# A minibinder against anthranilate synthase component II

The target was anthranilate synthase component II from Gammaproteobacteria, a subunit of an enzyme in tryptophan biosynthesis.

Target sequence: MARVRPTIAVTGKASRWAPGWWAAWLAIALAGGRAVRATPRHPMPKPIDGLLIGGGDDIATDLYGASAAYDNTADRARDAFELAGIKQALAEHKPVLGICRGAQLINVAAGGTLYSDISNLRRSTSNRVNVLPCKPVAIKRRSRLAAVFGDRRLRVNSLHHQAVHTLGRQVVATARDADGFVQAIEACDARFVIGVQWHPEYLCYQRAQRRLFRALVEACRGG

Starting binder, 63 residues: MIRERFPISSESAKEDLLEWFEDFPLEDGDTRVIPLDDEEFPDGYRARVRREDGEYYIEEIIR

Predicted structure:
Amino acid sequence: MARVRPTIAVTGKASRWAPGWWAAWLAIALAGGRAVRATPRHPMPKPIDGLLIGGGDDIATDLYGASAAYDNTADRARDAFELAGIKQALAEHKPVLGICRGAQLINVAAGGTLYSDISNLRRSTSNRVNVLPCKPVAIKRRSRLAAVFGDRRLRVNSLHHQAVHTLGRQVVATARDADGFVQAIEACDARFVIGVQWHPEYLCYQRAQRRLFRALVEACRGG
Amino acid sequence: MIRERFPISSESAKEDLLEWFEDFPLEDGDTRVIPLDDEEFPDGYRARVRREDGEYYIEEIIR
């Protein structure tokens, strides 16, 4: 039986220099999927089999009711584009994976909130941006995420200063760091809706991170 | 067990905290400040948790 090669829309910045897009493209390709770039300048393909929301700048505070004093780097056009994509994918029961900022945006789309800046709240984890997998995270037992990774403990990269605060409807927190900040969320039912606060696309030399992209592609095949 | 001086909303939240402390334990006498995931508290609020005699206590809510 020939395997279907699902089309997965990948969002991100529209720039020519797009390492996150290239890394996600490769991770999806190796998992047996077809990545198609989607930004305000690269329209969402129709139909899609799944959606990957890439990382980026801070989410605009009015989308989750926080003070505008934290709106340093928001990209409102991208926020709107990605929110619309998430809501449509959820309505069509398509798999969704959010990476870093994308995980936060899934939570916001579900009605949750963010910590607008955690720099002064960290005690045990670093505020420094680090692409190397130096930060331990603990994954909740019996979560879909634990089954996907095949492990409850991972070391991940850390490139964020915002974090999930209150959870949106029908999502649960499934990973936390040593300071207790949410590092992953997932749908509380059988749908494939997963957000991870780190950048797995840069960690594909770890088997667990490759398993995440494989799980996304398999969910797109109608699991 | 987690014991608290101030009520927080759910037993499932307490169970999740206990599971998390299994992975990031405190030593007896130590404290850790953790984020609050409760809608009653705006961002910037946290809880100080102390471990004493093998048990965890939410001893203070911090802004």

The site comprised short strands and loops of the target, including the basic residues Lys140, Arg141, Arg152 and Arg153, a nonpolar stretch from Pro136 to Ala138, and the segment from Arg176 to Phe181. The binder approached with its first helix, second strand and adjoining loops. Every structure and binding effect described here was predicted by computation, and none was measured. Each mutant was made from, and compared with, the best design so far, called the working design.

## The rim of the interface

Gly44Ala added a methyl group to a binder loop residue that had no steady target contact. The mutation was predicted to be helpful and entered the working design. The backbone of Ala44 hydrogen-bonded to the target's His165, while the binder's Tyr45 packed against His165 and Tyr115 and made a backbone hydrogen bond to the latter. Alanine, being less flexible than glycine, may have steadied the loop.

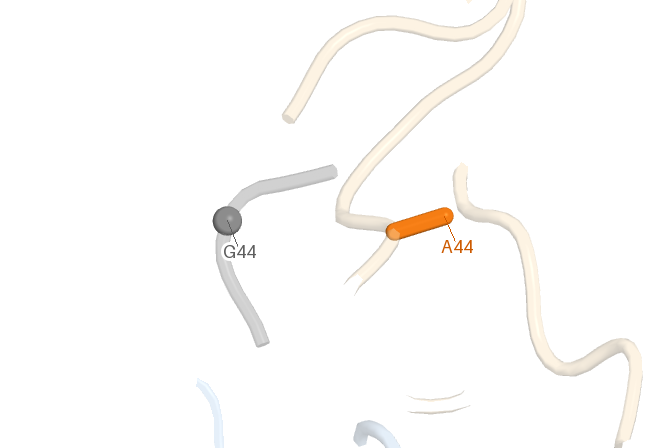
Gly44Ala is shown with the old binder laid onto the new pose, old in gray and new in orange, with no target residue (blue in later close-ups) near enough to draw. The close-ups each come from a single predicted structure, whose polar contacts are dashed; the description keeps to bonds found in a majority of the models.

Asp16Glu lengthened a binder helix residue that formed a salt bridge with the target's Lys140. The modelled interface deteriorated, and the mutant was dropped. Glu16 kept the bridge and also packed against Lys140, so the contacts did not explain the loss.

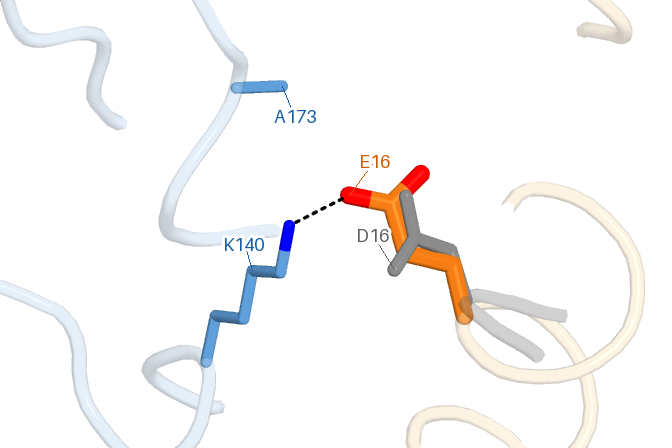
Asp16Glu is shown with the target's Lys140 and Ala173.

Ile34Phe and Leu36Lys came together. In the binder's second strand, Ile34 grazed the target's Asp179, and the backbone of nearby Leu36 hydrogen-bonded to His165. The pair was predicted to be harmful. No reliable pose emerged; either the bulky ring or the new charge could have disturbed this stretch.

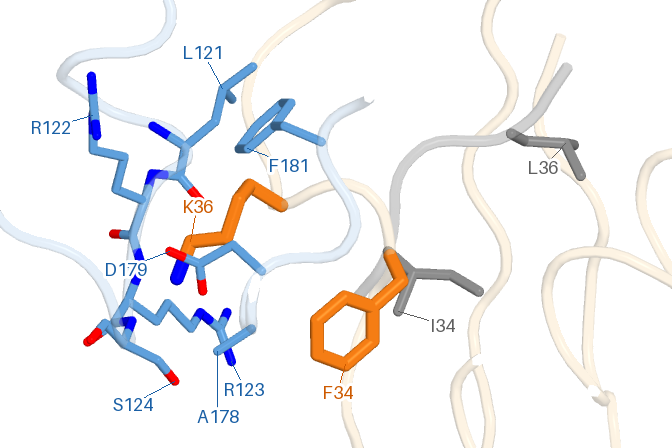
Leu36Lys and Ile34Phe are laid onto the earlier pose, near target residues including Arg123, Asp179 and Phe181.

The next mutant combined Val33Ser, Asp37Val and Ala44Asn. Val33 lay at the fringe of the target's Arg123 and Asp179, Asp37 formed a salt bridge with Arg176, and the backbone of Ala44 bonded to His165. The modelled interface deteriorated. Ser33 still brushed Asp179, Val37 packed against Leu167 and Val182, and Asn44 added packing and hydrogen bonding to His165. These gains apparently failed to offset other changes, which included losing the salt bridge and the target contacts of the binder's Tyr45.

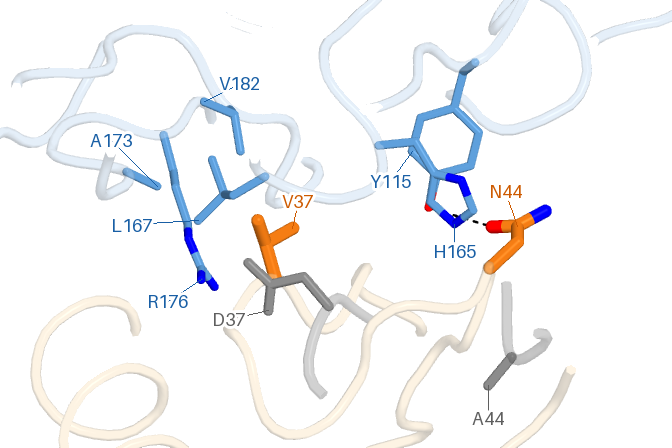
Asp37Val and Ala44Asn appear with target residues including His165, Leu167, Arg176 and Val182.

## The third strand and the helix

Glu22Gln, Ala44Leu and Arg46Val altered a helix residue paired with the target's Arg141, the loop residue bonded to His165, and a third-strand residue resting on Leu121. Together they were predicted to be harmful. The mutant could not be placed with confidence, and the effects of lost charges and added loop bulk could not be separated.

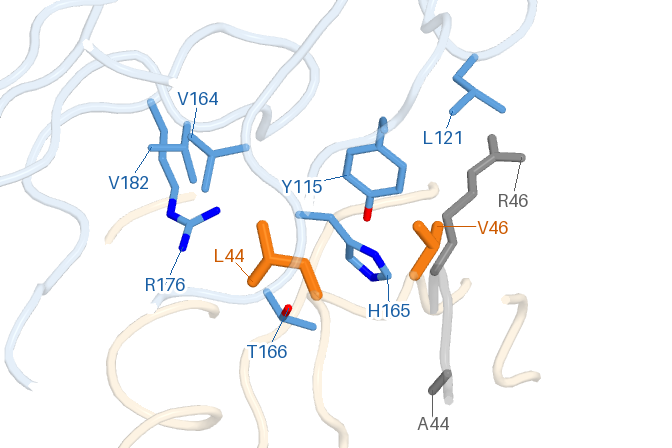
Ala44Leu and Arg46Val are laid onto the earlier pose, near the target's Tyr115, Leu121 and His165.

Arg46Tyr changed only the binder residue that packed against the target's Leu121. The modelled interface deteriorated sharply, leaving no dependable pose. Arginine offers a long, flexible hydrocarbon stem as well as a charge, and a rigid ring probably could not take over its role at the interface or in the binder's fold.

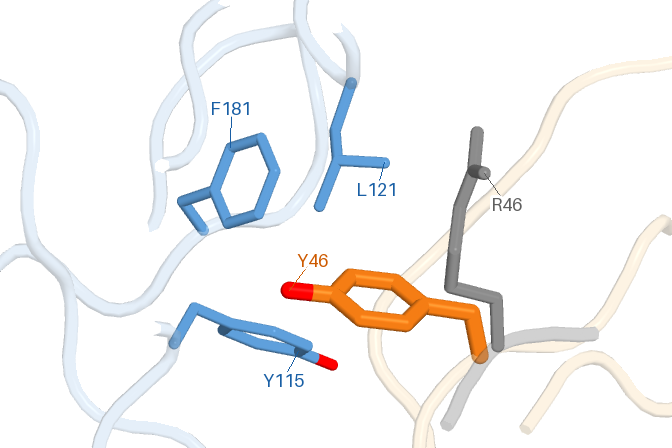
Arg46Tyr is laid onto the earlier pose, beside the target's Tyr115, Leu121 and Phe181.

Arg46Phe, at the same Leu121 contact, was joined by Glu19Asp and Phe24Met. The binder's Glu19 packed against the target's Lys140 and Arg141, bonded to the Arg141 backbone, and formed salt bridges with Arg141 and Arg152. Phe24, just beyond the helix, covered Pro136, Val137, Ala138, Asp177 and Ala178. This combination was predicted to be very harmful, and its pose was uncertain. The tyrosine result suggested that a ring at position 46 might suffice for that, so the cost of the other mutations remained unknown.

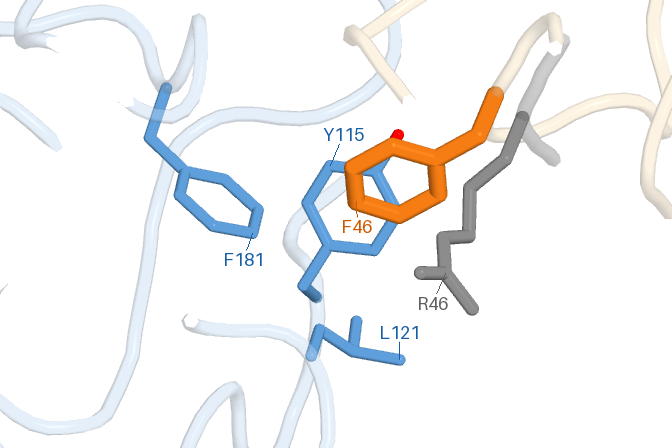
Arg46Phe is laid onto the earlier pose, with the target's Tyr115, Leu121 and Phe181.

## Around the target's Ala178 loop

Trp20His and Asp37Gln were made together. On the binder helix, Trp20 packed against the target's Arg176, Ala178, Asp179 and Gly180 and hydrogen-bonded to the Asp177 backbone; Asp37 paired with Arg176. The modelled interface improved, and both mutations were carried forward. His20 packed against Ala178 and bonded to its backbone, while Gln37 lay against Thr166 and Leu167 and bonded to the Leu167 backbone. The binder's Ala44 gained packing on His165 and a backbone bond to Thr166, although Tyr45 lost its target contacts. Polar groups reaching exposed backbone may have compensated for the large ring and salt bridge, but neither mutation could be credited alone.

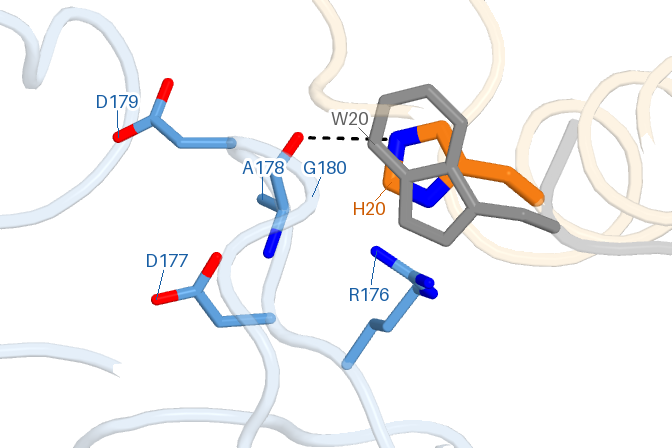
Trp20His is shown against the target's Arg176, Asp177, Ala178, Asp179 and Gly180.

Phe6Val shrank a binder loop residue that had no lasting contact with the target. It was predicted to be harmless but brought no gain, so the working design kept phenylalanine. Val6 also stayed clear of the target, which probably explained the indifference.

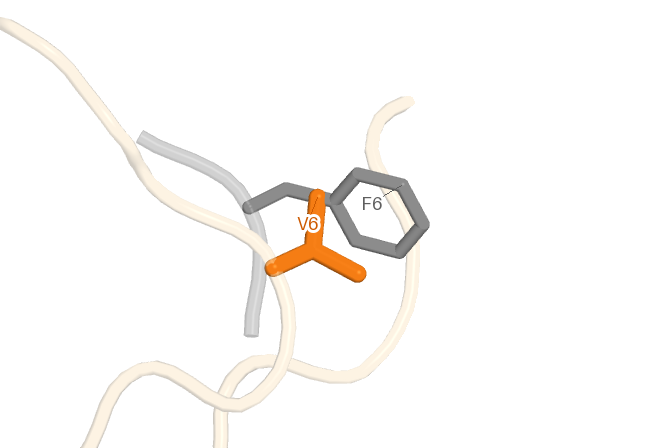
Phe6Val is shown with no target residue close enough to draw.

His20Lys, Phe24Lys and Ile34His replaced binder residues that touched, respectively, the target's Ala178, the patch around Val137, and Gly180. The modelled interface deteriorated greatly. No convincing pose was found, plausibly because lysines suited neither the nonpolar patch nor the basic residues nearby, though the histidine may also have contributed.

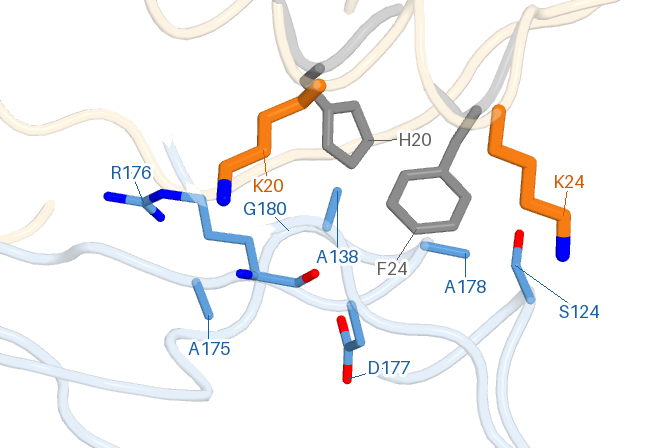
Phe24Lys and His20Lys are laid onto the earlier pose, near the target's Ala138, Arg176 and Ala178.

Phe24Leu and Ala44Val exchanged nonpolar side chains on the binder. Phe24 covered the target's Pro136 to Ala138, Asp177 and Ala178, while Ala44 packed against His165 and bonded through its backbone to Thr166. The prediction was that the pair was very harmful, and the pose became unreliable. Leucine may have covered the patch less well than a flat ring, or branched valine may have strained the loop.

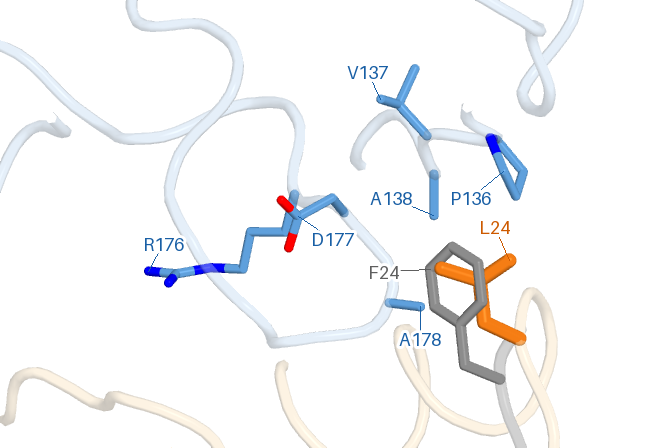
Phe24Leu is shown with target residues including Pro136, Val137, Ala138 and Ala178.

Pro35Trp enlarged a second-strand binder residue that rested on the target's Gly180 and Phe181. On its own, this mutation was predicted to be severely harmful. The binder had no well-supported placement, suggesting that the close fit needed proline's compact shape or its restraint on the backbone.

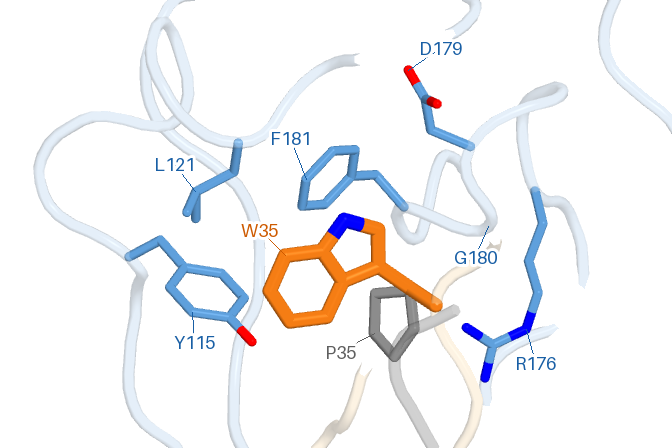
Pro35Trp appears with target residues including Asp179, Gly180 and Phe181.

His20Tyr and Glu22Lys changed the binder helix where it met the target's Ala178 and formed a salt bridge with Arg141. The modelled interface deteriorated. The pose shifted, with Tyr20 packing on Arg176 and bonding to the backbones of Asp177 and Gly180, while Lys22 found no steady partner. The binder's Asp16 and Arg32 gained contacts, but Glu19 stopped packing on Lys140, and Pro35 left Gly180 and Phe181. The larger ring or the charge reversal may have pushed the binder out of place.

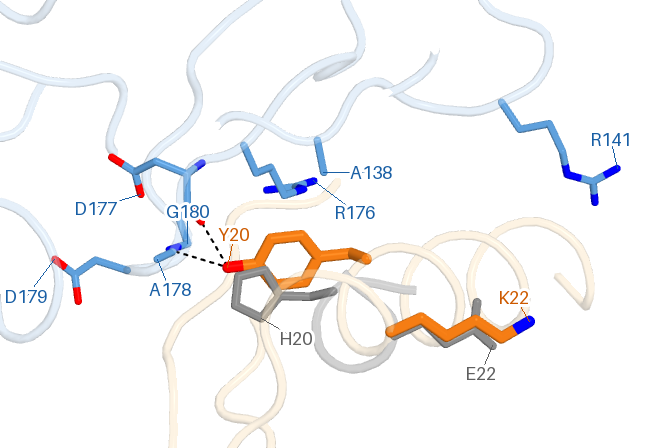
His20Tyr and Glu22Lys are shown with target residues including Arg141, Arg176, Asp177 and Gly180.

Another mutant carried Arg32Asp, Pro35Leu and Ala44Leu. The binder's Arg32 only skimmed the target's Ser124 and Ala178, Pro35 sat on Gly180 and Phe181, and Ala44 met His165 and Thr166. These mutations were predicted to be strongly harmful, with no trustworthy pose. That agreed with a need for proline at position 35, although either accompanying mutation could have mattered.

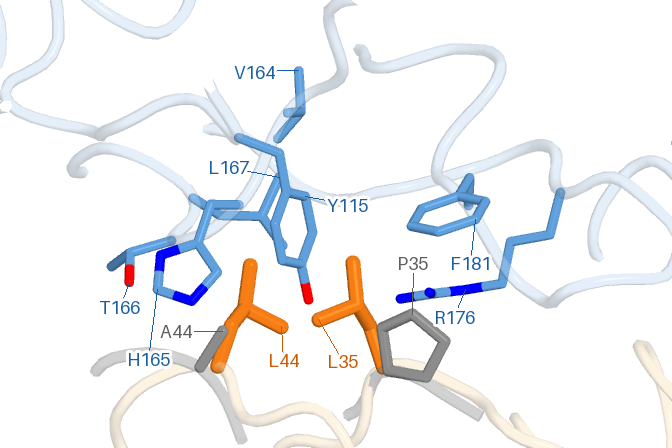
Pro35Leu and Ala44Leu are laid onto the earlier pose, near the target's His165, Thr166 and Phe181.

## The His165 edge and the basic patch

Ala13Leu, Ala44Gly and Tyr45Gln were combined. Neither Ala13, in the binder helix, nor Tyr45 now had a steady target contact, whereas Ala44 touched the target's His165 and Thr166. The modelled interface improved, and all three mutations joined the working design. Leu13 and Gln45 made no steady contacts, but the backbones of the binder's Asp43 and Gly44 hydrogen-bonded to His165. Gln37 gave up its Thr166 packing and Leu167 backbone bond for hydrogen bonds to Arg176 and the His165 backbone. The loop seemed to have resettled, through no single identifiable mutation. Alanine's earlier advantage may have depended on the Tyr45 contacts, which had since disappeared.

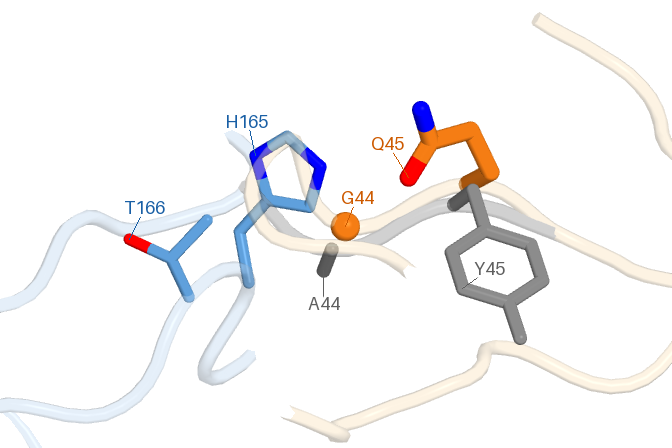
Ala44Gly and Tyr45Gln are shown beside the target's His165 and Thr166.

Pro42Glu and Asp43Ser altered the same binder loop, where Pro42 lightly touched the target's Thr166 and the Asp43 backbone bonded to His165. The modelled interface deteriorated markedly. Glu42 had no steady contact, Ser43 merely brushed His165 and Thr166, and the binder's Gln37 no longer packed on Leu167. The original pair had probably shaped the loop so that its backbone and Gln37 met the target.

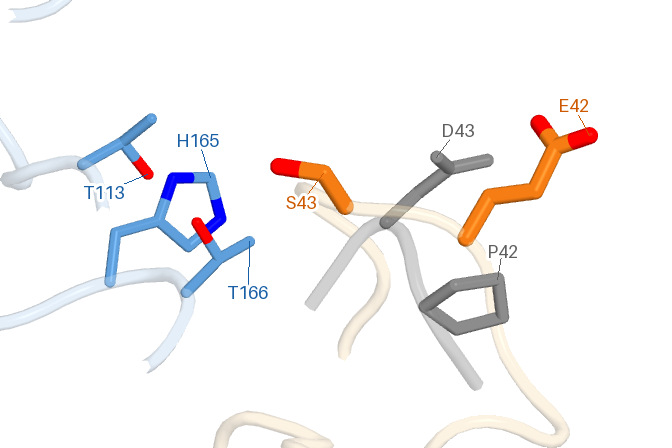
Asp43Ser and Pro42Glu appear with the target's Thr113, His165 and Thr166.

Met1Ser changed the binder's first residue, which had no steady target contact, and Asp23Asn neutralized a helix residue that packed on the target's Ala138 and formed salt bridges with Arg152 and Arg153. The pair was predicted to be harmless, with no advantage, and was not adopted. Ser1 stayed free, and Asn23 kept only the Ala138 packing, suggesting that those salt bridges contributed little.

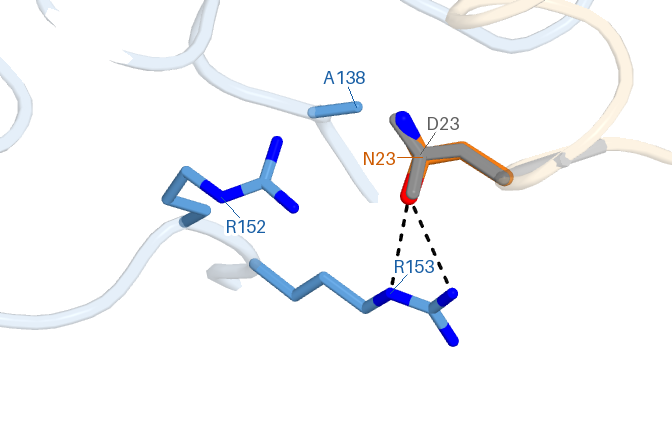
Asp23Asn is shown with the target's Ala138, Arg152 and Arg153.

## What the target wants from a binder

The best design overall differed from the start by Ala13Leu, Trp20His, Asp37Gln and Tyr45Gln, with position 44 back at glycine. Its modelled interface was confidently placed and much improved over the original.

Final binder: MIRERFPISSESLKEDLLEHFEDFPLEDGDTRVIPLQDEEFPDGQRARVRREDGEYYIEEIIR

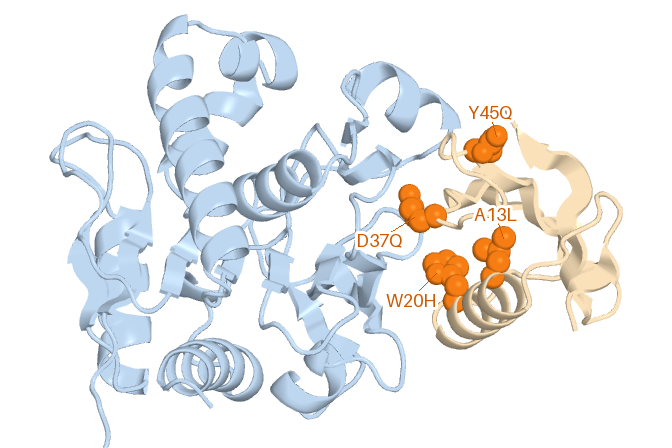
The final complex is shown with the target in pale blue, the binder in pale orange, and side chains that differ from the start as orange spheres.

The predictions favored an acidic helix facing the target's basic patch, with the binder's Asp16 at Lys140, Glu19 at Arg141 and Arg152, and Glu22 at Arg141. Aspartate fared better than glutamate at position 16, whereas the charge at position 23 appeared dispensable. They also favored Phe24 over the target's Pro136 to Ala138, although that residue was never changed alone.

Along the target's Ala178 loop, the preferred binder had a modest polar ring, His20, with Arg32 bonding to target backbone and Ile34 and compact Pro35 packing closely. At the His165 edge, it offered a neutral hydrogen-bonding side chain, Gln37, and the backbone of a loop retaining Pro42, Asp43 and a small residue at position 44.

The clearest things to avoid, each tested singly, were tryptophan for Pro35 and tyrosine for Arg46, even though Arg46 was not among the final steady contacts. Mutants with lysine on the helix face or anything larger than alanine at position 44 were also disfavored, though always alongside other mutations.